# Reviewing a minibinder against a DUF306 domain

A phenylalanine on one of the target's strands is the landmark of this site, with side chains from separate binder helices converging on its ring. The target is a DUF306 domain-containing protein from Gammaproteobacteria, and the binder is a helical minibinder of 93 residues. All structures and binding outcomes here are computed predictions, not assay measurements.

Target sequence: MMKMRFFNRWAHMVFLLCNIVLVPASYAAEELVDFDITGSWASEPQLGQLGFVQISYTFSQDGTFMQKADFKSFCGMGAVTPDCDYFWNVSQGKYSLSGSLLKLHHERASSHLKYQGKAEPVLRDMEMQPMTEEMRLSVDQGKLVFTNKKGKAQVFSPVTAGD

Starting binder: MSPLAKFIIGALKTIFSSAKKAGELTEEQQEEFEEALEKIEKDPELAEKVAEEVAASSEFHQLVILKRSGDEEKFAKVAAKLILKLIKLVGKK

Predicted structure:
């Protein structure tokens, strides 16, 4: 649900948006056209139908991206520890943002399997047909919101050094 | 059975259900996979090998993307492709 704070307080919000000129806060040149998404962003880890996963994206200024799907294995309830098996996939390619339409062209992927007791993960490249992912992007309180074809939103927070 | 294998096998049950519900598998293919899954669950070494193959597969990676994007029709088609691949990998042995 979009927060009404984004669109209420017209006297104050209109003044802030006058520097962008005039278009009602109900749509957003600032929201969509000039937002710089470069950097790293992560979802909250969630238990889904394909398991417990955290998705993260890194968008680079050169138009490339990296997506990580971190499949946390459970060695006990609710925690992943360094001495448990787990795996993650990395996908890489090029992105474009036209208005609010984010396109991700996945070109390469790899699988990383970290076994208990081993220092290094086993890495395997995947032979992958190129795949384009499309989502609607919006910004809510400094977080990226990706809305899929079914209108479902996923929220991604900036990744900080403390992770 | 390792936590990774348990996780992947659980995901395979969801993947199978999606392909079945969408009509992407014949009744014979459904039976073949149920037999394959029974073999996998009874043999820990087989379970580990299958889990590694699935975790590293392009199909599984695609399913994660498709689930997030909400493309249910393509999800079911890729799910069926993975299921058929596993039937061949397990069911003939």
């Amino acid at each position: 649900m979009m927060k009404m704070r984004f669109f209420n307080r017209w006297a104050h919000m209109v003044f802030l948006l006058c520097n962008i000129v005039l278009v009602p806060a109900s749509y957003a040149a600032e929201e969509l056209v000039d937002f710089d998404i470069t950097g790293s962003w992560a979802s909250e880890p969630q238990l889904g139908q394909l398991g417990f996963v955290q998705i993260s994206y890194t968008f680079s200024q050169d138009g490339t991206f990296m997506q990580k799907a971190d499949f946390k294995s459970f060695c006990g309830m609710g925690a992943v520890t360094p001495d448990c098996d787990y795996f993650w996939n990395v996908s890489q390619g090029k992105y474009s943002l036209s208005g609010s339409l984010l396109k991700l062209h996945h070109e390469r992927a790899s699988s990383h399997l970290k076994y208990q007791g081993k220092a290094e993960p086993v890495l395997r490249d995947m032979e992958m047909q190129p795949m384009t992912e499309e989502m609607r992007l919006s910004v809510d309180q400094g977080k990226l919101v990706f809305t899929n074809k079914k209108g479902k939103a996923q929220v991604f927070s900036p990744v900080t050094a403390g992770d | 059975m390792s936590p990774l294998a348990k996780f992947i096998i659980g995901a395979l049950k969801t993947i199978f259900s999606s392909a079945k519900k969408a009509g992407e598998l014949t009744e014979e293919q459904q039976e073949e996979f149920e037999e394959a899954l029974e073999k996998i669950e009874k043999d820990p070494e087989l379970a580990e090998k299958v889990a590694e193959e699935v975790a590293a597969s392009s199909e599984f990676h695609q399913l994660v993307i498709l689930k997030r994007s909400g493309d249910e029709e393509k999800f079911a088609k890729v799910a069926a492709k993975l299921i058929l691949k596993l039937i061949k990998l397990v069911g003939k042995k």

Binder helix 1 lies against the target's Gln49, Leu50 and Phe87, and helix 3 reaches target Tyr115 and Arg124. Helix 4 crosses the strands bearing target Phe71, His106 and Met131, while helix 5 begins beside target Lys150. Each mutant is made from the running best binder and compared with it.

## Ala11 to Val and Thr14 to Ser

In helix 1, Ala11 grazes target Leu50, and Thr14 hydrogen-bonds to the backbone of target Gln49. The pair is predicted to boost binding and is carried forward. Val11 packs against Leu50, and Ser14 hydrogen-bonds to Gln49. Valine's extra methyl groups probably cover the leucine better, though either mutation could be responsible.

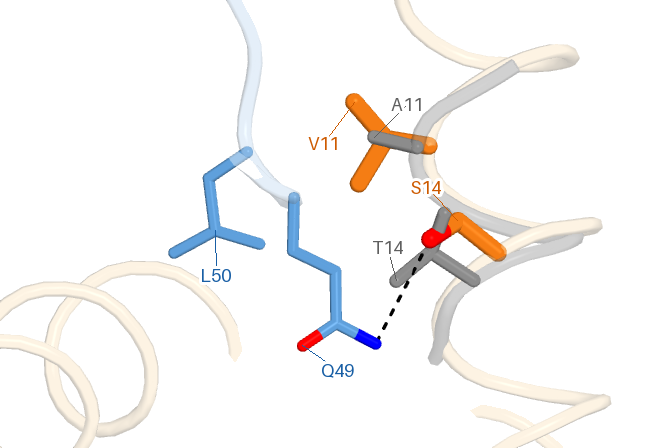
Ala11 to Val and Thr14 to Ser beside target Gln49 and Leu50, with old side chains gray, new ones orange and target residues blue. The close-ups each come from a single predicted structure, whose polar contacts are dashed; the discussion ignores those that don't recur across predictions.

## Leu4 to Glu and Leu63 to Val

Leu4 in helix 1 rests on target Phe74, Phe87 and Leu113, while Leu63 in helix 4 brushes target Leu50. Predicted affinity decreases sharply. Glu4 lies instead by target Lys114, Tyr115 and Gln116, and Val63 makes no lasting contact. A carboxylate likely suits the original hydrophobic patch poorly.

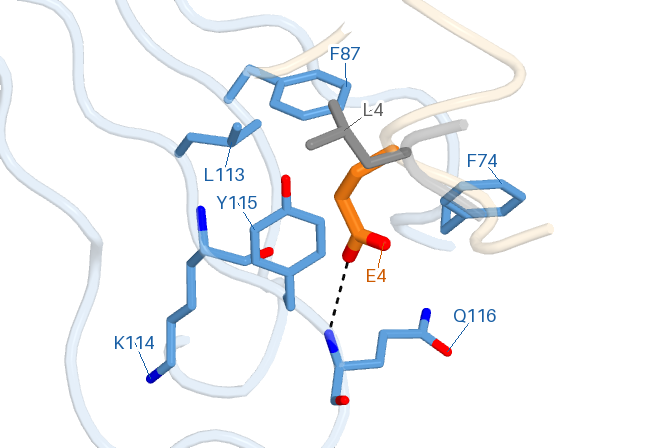
Leu4 to Glu, with target Phe74, Phe87, Leu113 and Tyr115.

## Ala56 to Val and Leu66 to Gln

Ala56 in helix 3 touches target Arg124, and Leu66 in helix 4 touches target Met131. Predicted binding is essentially unchanged, so the running best stays. Val56 adds target Ser111, while Gln66 nearly lets go of Met131. The effects may cancel, or both may be small.

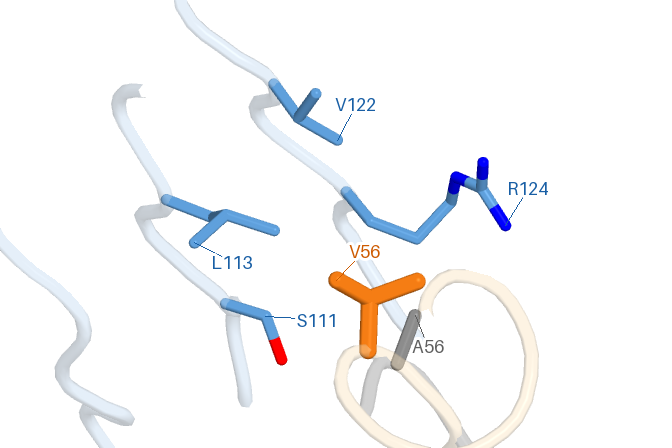
Ala56 to Val near target Ser111 and Arg124.

## Gly70 to Leu and Glu72 to Lys

Gly70, in a loop, skims target Asn148 through Lys150, and Glu72 in helix 5 lies against that lysine. This mutant is a poorer predicted binder. Leu70 meets target Asn148, Lys150 and Lys152, but Lys72 disengages. Repulsion between lysines is a plausible cause, as is losing glycine's flexibility.

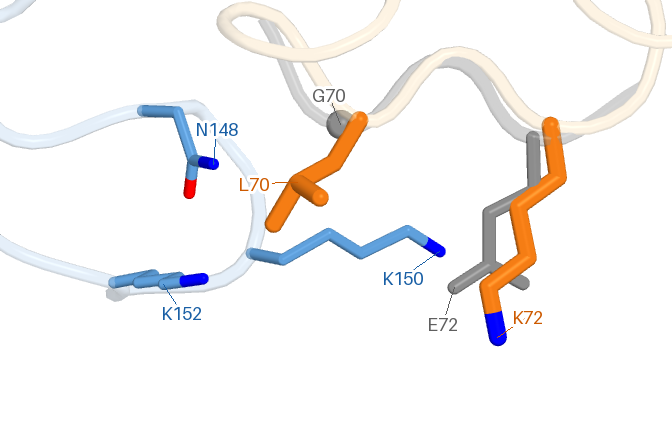
Gly70 to Leu and Glu72 to Lys, with target Asn148, Lys150 and Lys152.

## Glu52 to Asn and Phe60 to Glu

Glu52 in helix 3 hydrogen-bonds to target Tyr115, and Phe60 in helix 4 sits against target Phe71 and Phe87. The result is a large predicted loss. The binder can no longer be placed reliably, so its contacts are unknown. Burying a charge among aromatic rings is the likelier problem, although Asn52 may contribute.

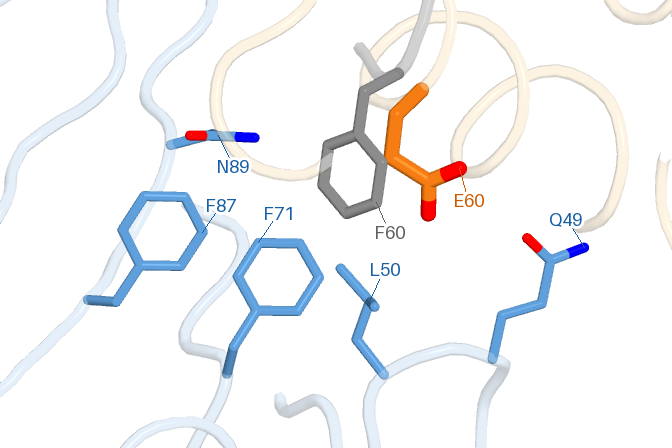
Phe60 to Glu, with target Leu50, Phe71 and Phe87.

## Glu48 to Pro and Ala56 to Met

In helix 3, Glu48 has no regular partner, and Ala56 touches target Arg124. Predicted affinity increases, and both mutations join the running best. Met56 stretches across target Ser111, Leu113, Val122 and Arg124, while Pro48 stays off the interface. Methionine's flexible, nonpolar chain seems to fill a surface beyond alanine's reach, though an indirect effect of proline remains possible.

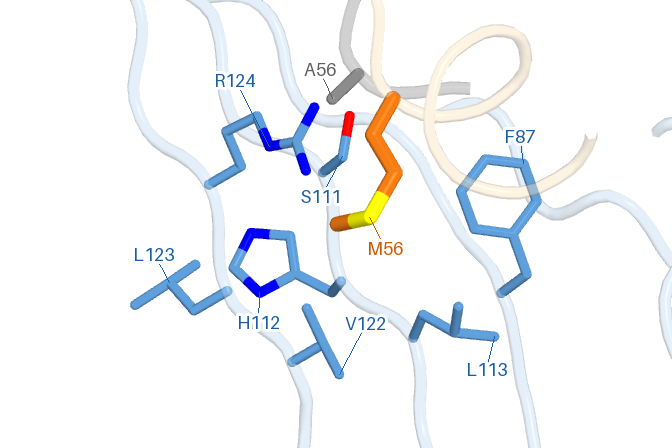
Ala56 to Met among target Ser111, Leu113, Val122 and Arg124.

## Val11 to His and Ile65 to Phe

Val11 covers target Leu50, and Ile65 in helix 4 nestles among target His106, Met128, Met131 and Glu133. The calculation strongly disfavors this mutant. His11 trades Leu50 for a hydrogen bond to the backbone of target Gln49, and Phe65 loses Glu133. Histidine may be too polar for its spot, and phenylalanine too bulky.

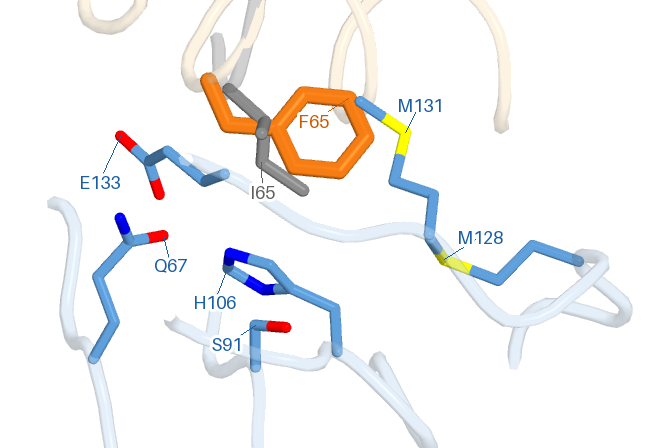
Ile65 to Phe, with target His106, Met128, Met131 and Glu133.

## Arg68 to Pro and Glu72 to Tyr

Arg68 in helix 4 hydrogen-bonds to target Tyr57 and Gln154 and forms a salt bridge with target Glu133. Glu72 pairs with target Lys150. These mutations are predicted to diminish binding greatly. Pro68 keeps only a backbone hydrogen bond to target Asn148, and Tyr72 touches Lys150 without a salt bridge. Beyond these polar losses, proline probably strains the helix.

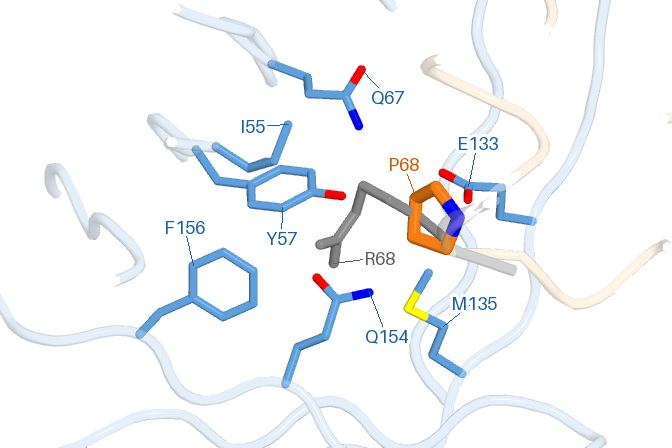
Arg68 to Pro beside target Tyr57, Glu133 and Gln154.

## Ser2 to Asn, Val11 to Tyr and Met56 to Tyr

Ser2, ahead of helix 1, hydrogen-bonds to target Asp83. Val11 touches target Leu50, and Met56 spans the patch around target Val122. A predicted loss follows. Asn2 releases Asp83, Tyr11 keeps Leu50, and Tyr56 misses Val122. Helix 1 also loses hydrogen bonds to target Gln49, suggesting that the larger rings disturb how the binder sits.

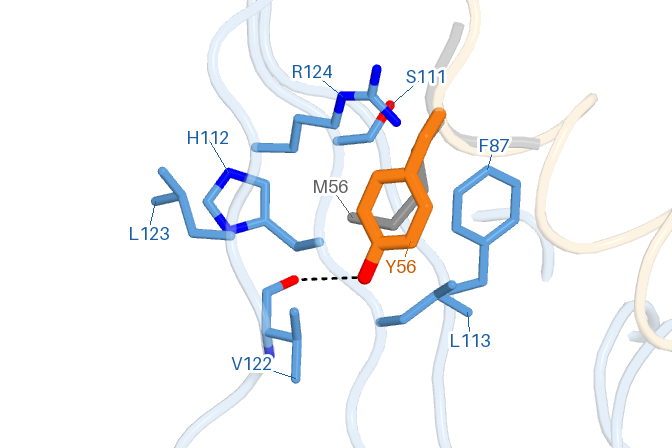
Met56 to Tyr, with target Leu113, Val122 and Arg124.

## Phe7 to Ser, Ile15 to Pro and Ser69 to Gly

In helix 1, Phe7 lies on target Leu50, Gly51 and Phe74, and Ile15 grazes target Gln49 and Leu50. Ser69 in helix 4 shares a backbone hydrogen bond with target Lys149. The mutant is a much poorer predicted binder. Ser7 and Gly69 make only glancing contact, and Pro15 none that lasts. Lost aromatic packing and weakened helices could each explain this.

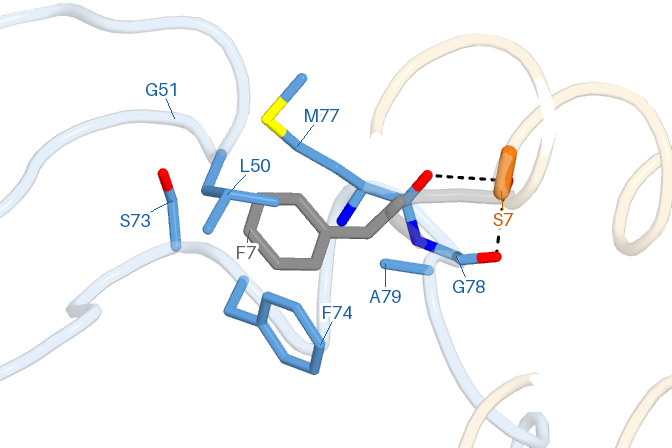
Phe7 to Ser near target Leu50, Gly51 and Phe74.

## Ala55 to Met and Glu72 to Lys

Ala55 in helix 3 sits against target Phe74 and Phe87, while Glu72 pairs with target Lys150. Predicted affinity decreases. Met55 finds no new partners, and Lys72 loses the salt bridge. Charge reversal again looks unhelpful, though methionine might also crowd the rings.

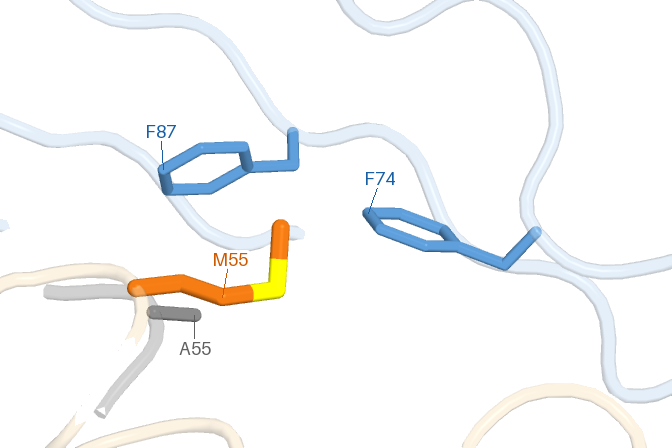
Ala55 to Met beside target Phe74 and Phe87.

## Ser58 to Glu, Val64 to Thr and Arg68 to Gln

Along helix 4, Ser58 brushes target Met126, Val64 rests on target Leu50 and Phe71, and Arg68 bonds to target Tyr57, Glu133, Asn148 and Gln154. The mutant is favored by the calculation and becomes the running best.

Glu58 packs against Met126 and hydrogen-bonds to the backbone of target Gln129. Thr64 touches the target only lightly, while Gln68 keeps target Ile55, Asn148 and Gln154 without the salt bridge. Binder Ala55 gains a backbone hydrogen bond to target Asn89, so a subtle resettling may outweigh the lost contacts.

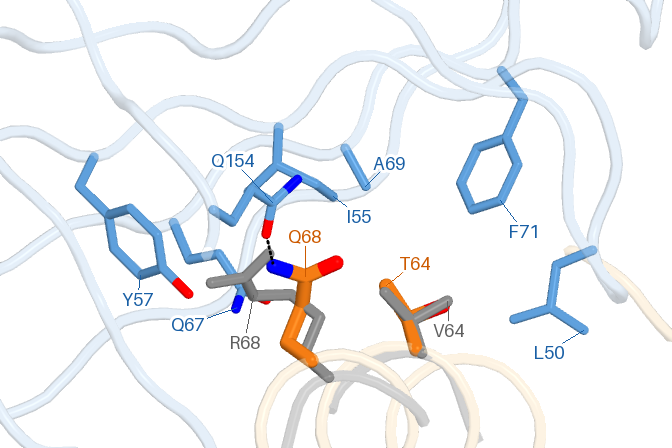
Arg68 to Gln and Val64 to Thr, with target Leu50, Ile55, Phe71 and Gln154.

## Leu4 to Phe and Met56 to Ala

Leu4 now contacts target Phe74 and Asp83, and Met56 covers target Phe87, Ser111, Leu113, Val122 and Arg124. The combination is predicted to diminish binding. Phe4 adds target Phe87, Leu113 and Tyr115, but Ala56 retains only Arg124. The ring apparently cannot make up for the surface methionine vacates.

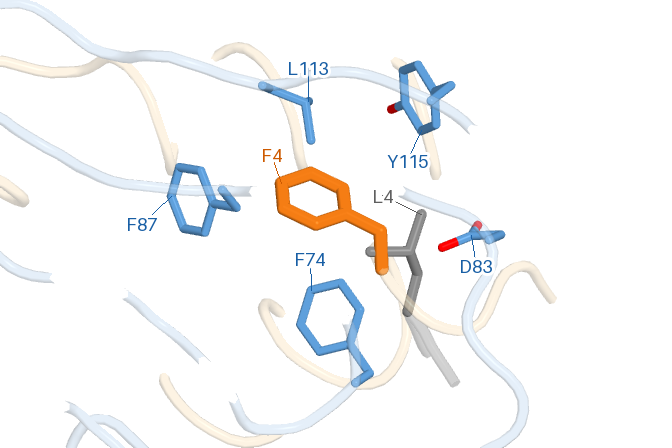
Leu4 to Phe among target Phe74, Asp83, Phe87 and Tyr115.

## Ser57 to Gln, Ile65 to Leu and Glu72 to Arg

Ser57, in a loop, skims target Met126. Ile65 sits among target His106, Met128, Met131 and Glu133, and Glu72 pairs with target Lys150. Predicted affinity decreases steeply. Gln57 stays marginal, Leu65 loses Met128 and Glu133, and Arg72 disengages. Isoleucine's branching may fit better than leucine's, but the accompanying charge reversal prevents a firm conclusion.

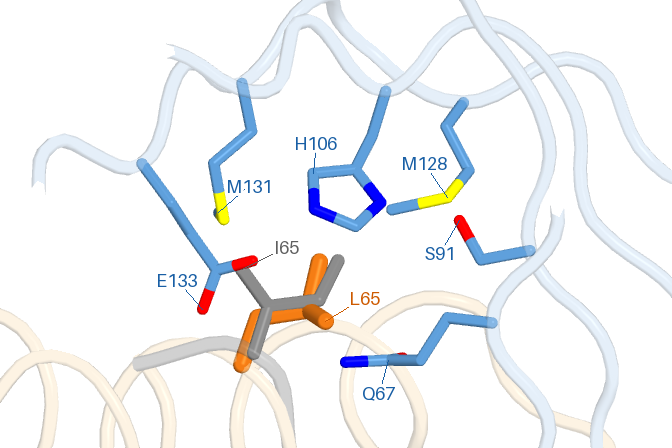
Ile65 to Leu, with target His106, Met128, Met131 and Glu133.

## Pro48 to Lys and Met56 to Trp

Pro48 just reaches target Tyr115, while Met56 lies across the patch around target Phe87, Leu113 and Val122. This pair is disfavored by the calculation. Lys48 has no stable partner, and Trp56 exchanges Phe87 for target Leu123. Binder Leu4 also loses target Asp83, hinting that the rigid indole shifts the binder.

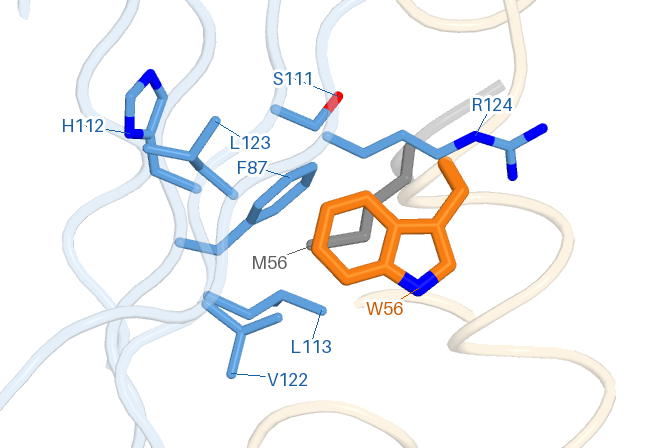
Met56 to Trp near target Phe87, Leu113, Leu123 and Arg124.

## Val11 to Ala and Gln68 to Arg

Both mutations restore starting residues. Val11 touches target Leu50, and Gln68 meets target Ile55, Asn148 and Gln154. The outcome is a predicted loss. Ala11 falls short of Leu50, while Arg68 regains target Tyr57 and Glu133 but drops Gln154. The recovered salt bridge seems not to repay what is given up.

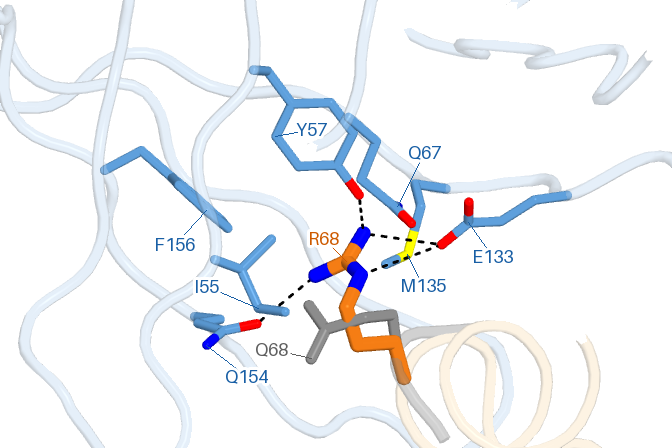
Gln68 to Arg, with target Ile55, Tyr57, Glu133 and Gln154.

## Asp71 to Trp and Glu72 to Asp

Asp71, in the loop before helix 5, forms a salt bridge with target Lys149, as Glu72 does with target Lys150. Predicted affinity holds about level, and neither mutation is kept. Trp71 lies against Lys149, perhaps replacing charge attraction with packing, and Asp72 preserves its salt bridge.

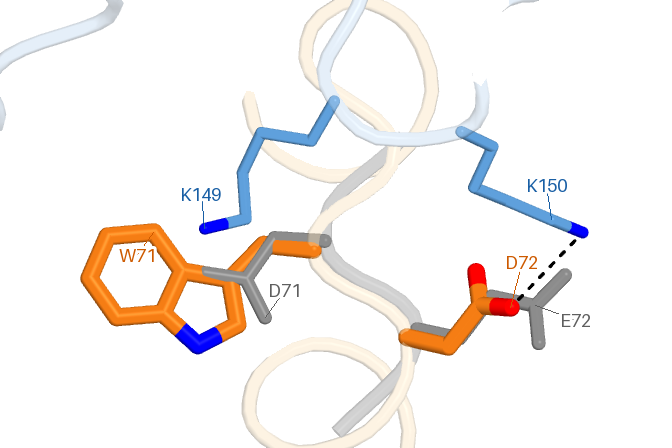
Asp71 to Trp and Glu72 to Asp beside target Lys149 and Lys150.

## Leu66 to Tyr and Glu72 to Asp

Leu66 rests on target Met131, and Glu72 pairs with target Lys150. The calculation finds little difference, leaving the running best in place. Tyr66 and Asp72 keep the same partners, which probably explains the tolerance.

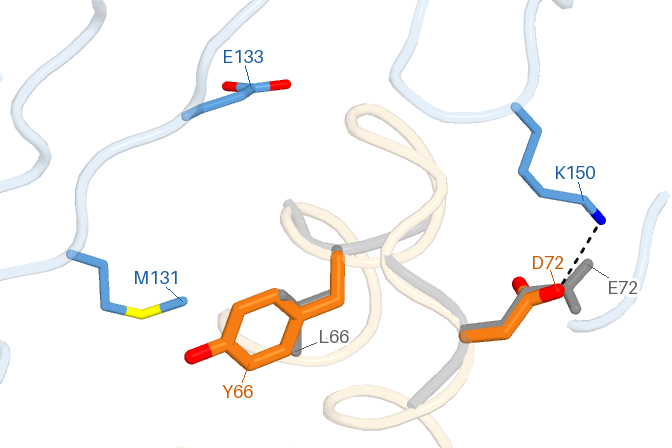
Leu66 to Tyr and Glu72 to Asp, with target Met131, Glu133 and Lys150.

## The resulting design and what this target wants

The overall best carries Ala11 to Val, Thr14 to Ser, Glu48 to Pro, Ala56 to Met, Ser58 to Glu, Val64 to Thr and Arg68 to Gln. It is a far better predicted binder than the start, with a confidently modelled interface.

Final binder: MSPLAKFIIGVLKSIFSSAKKAGELTEEQQEEFEEALEKIEKDPELAPKVAEEVAMSEEFHQLTILKQSGDEEKFAKVAAKLILKLIKLVGKK

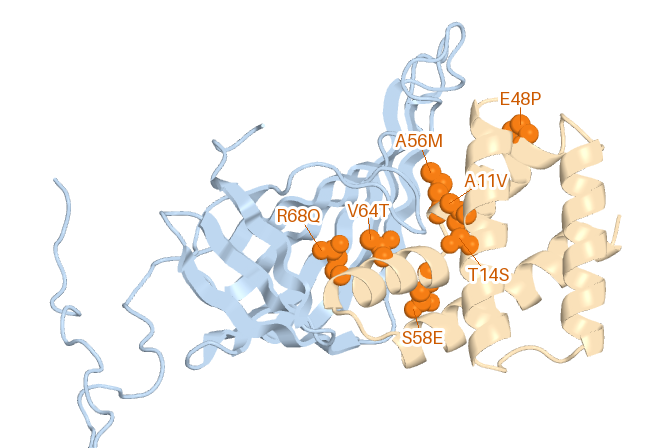
The final complex, with the target pale blue, the binder pale orange and side chains that differ from the start as orange spheres.

Every mutant combines mutations, so preferences at single positions are inferences. The predictions favor a hydrophobic face with closely matched side chains. Binder Leu4, Phe7, Ala55 and Phe60 cover the target's cluster of Phe71, Phe74 and Phe87. A compact valine at binder position 11 suits target Leu50, a flexible methionine at 56 suits the patch around target Leu113 and Val122, and isoleucine at 65 fits beside target His106 and Met131.

Around that face, they favor hydrogen-bonding side chains: Ser14 toward target Gln49, Glu58 toward the backbone of target Gln129, and Gln68 toward target Gln154. Binder position 72 does best with an acid, either Glu or Asp, facing target Lys150. Binder positions 66 and 71 appear permissive.

The calculations disfavor binders with an acid at 4 or 60, serine at 7, rings or a return to alanine at 11 or 56, leucine or phenylalanine at 65, proline at 15 or 68, or a positive charge at 72.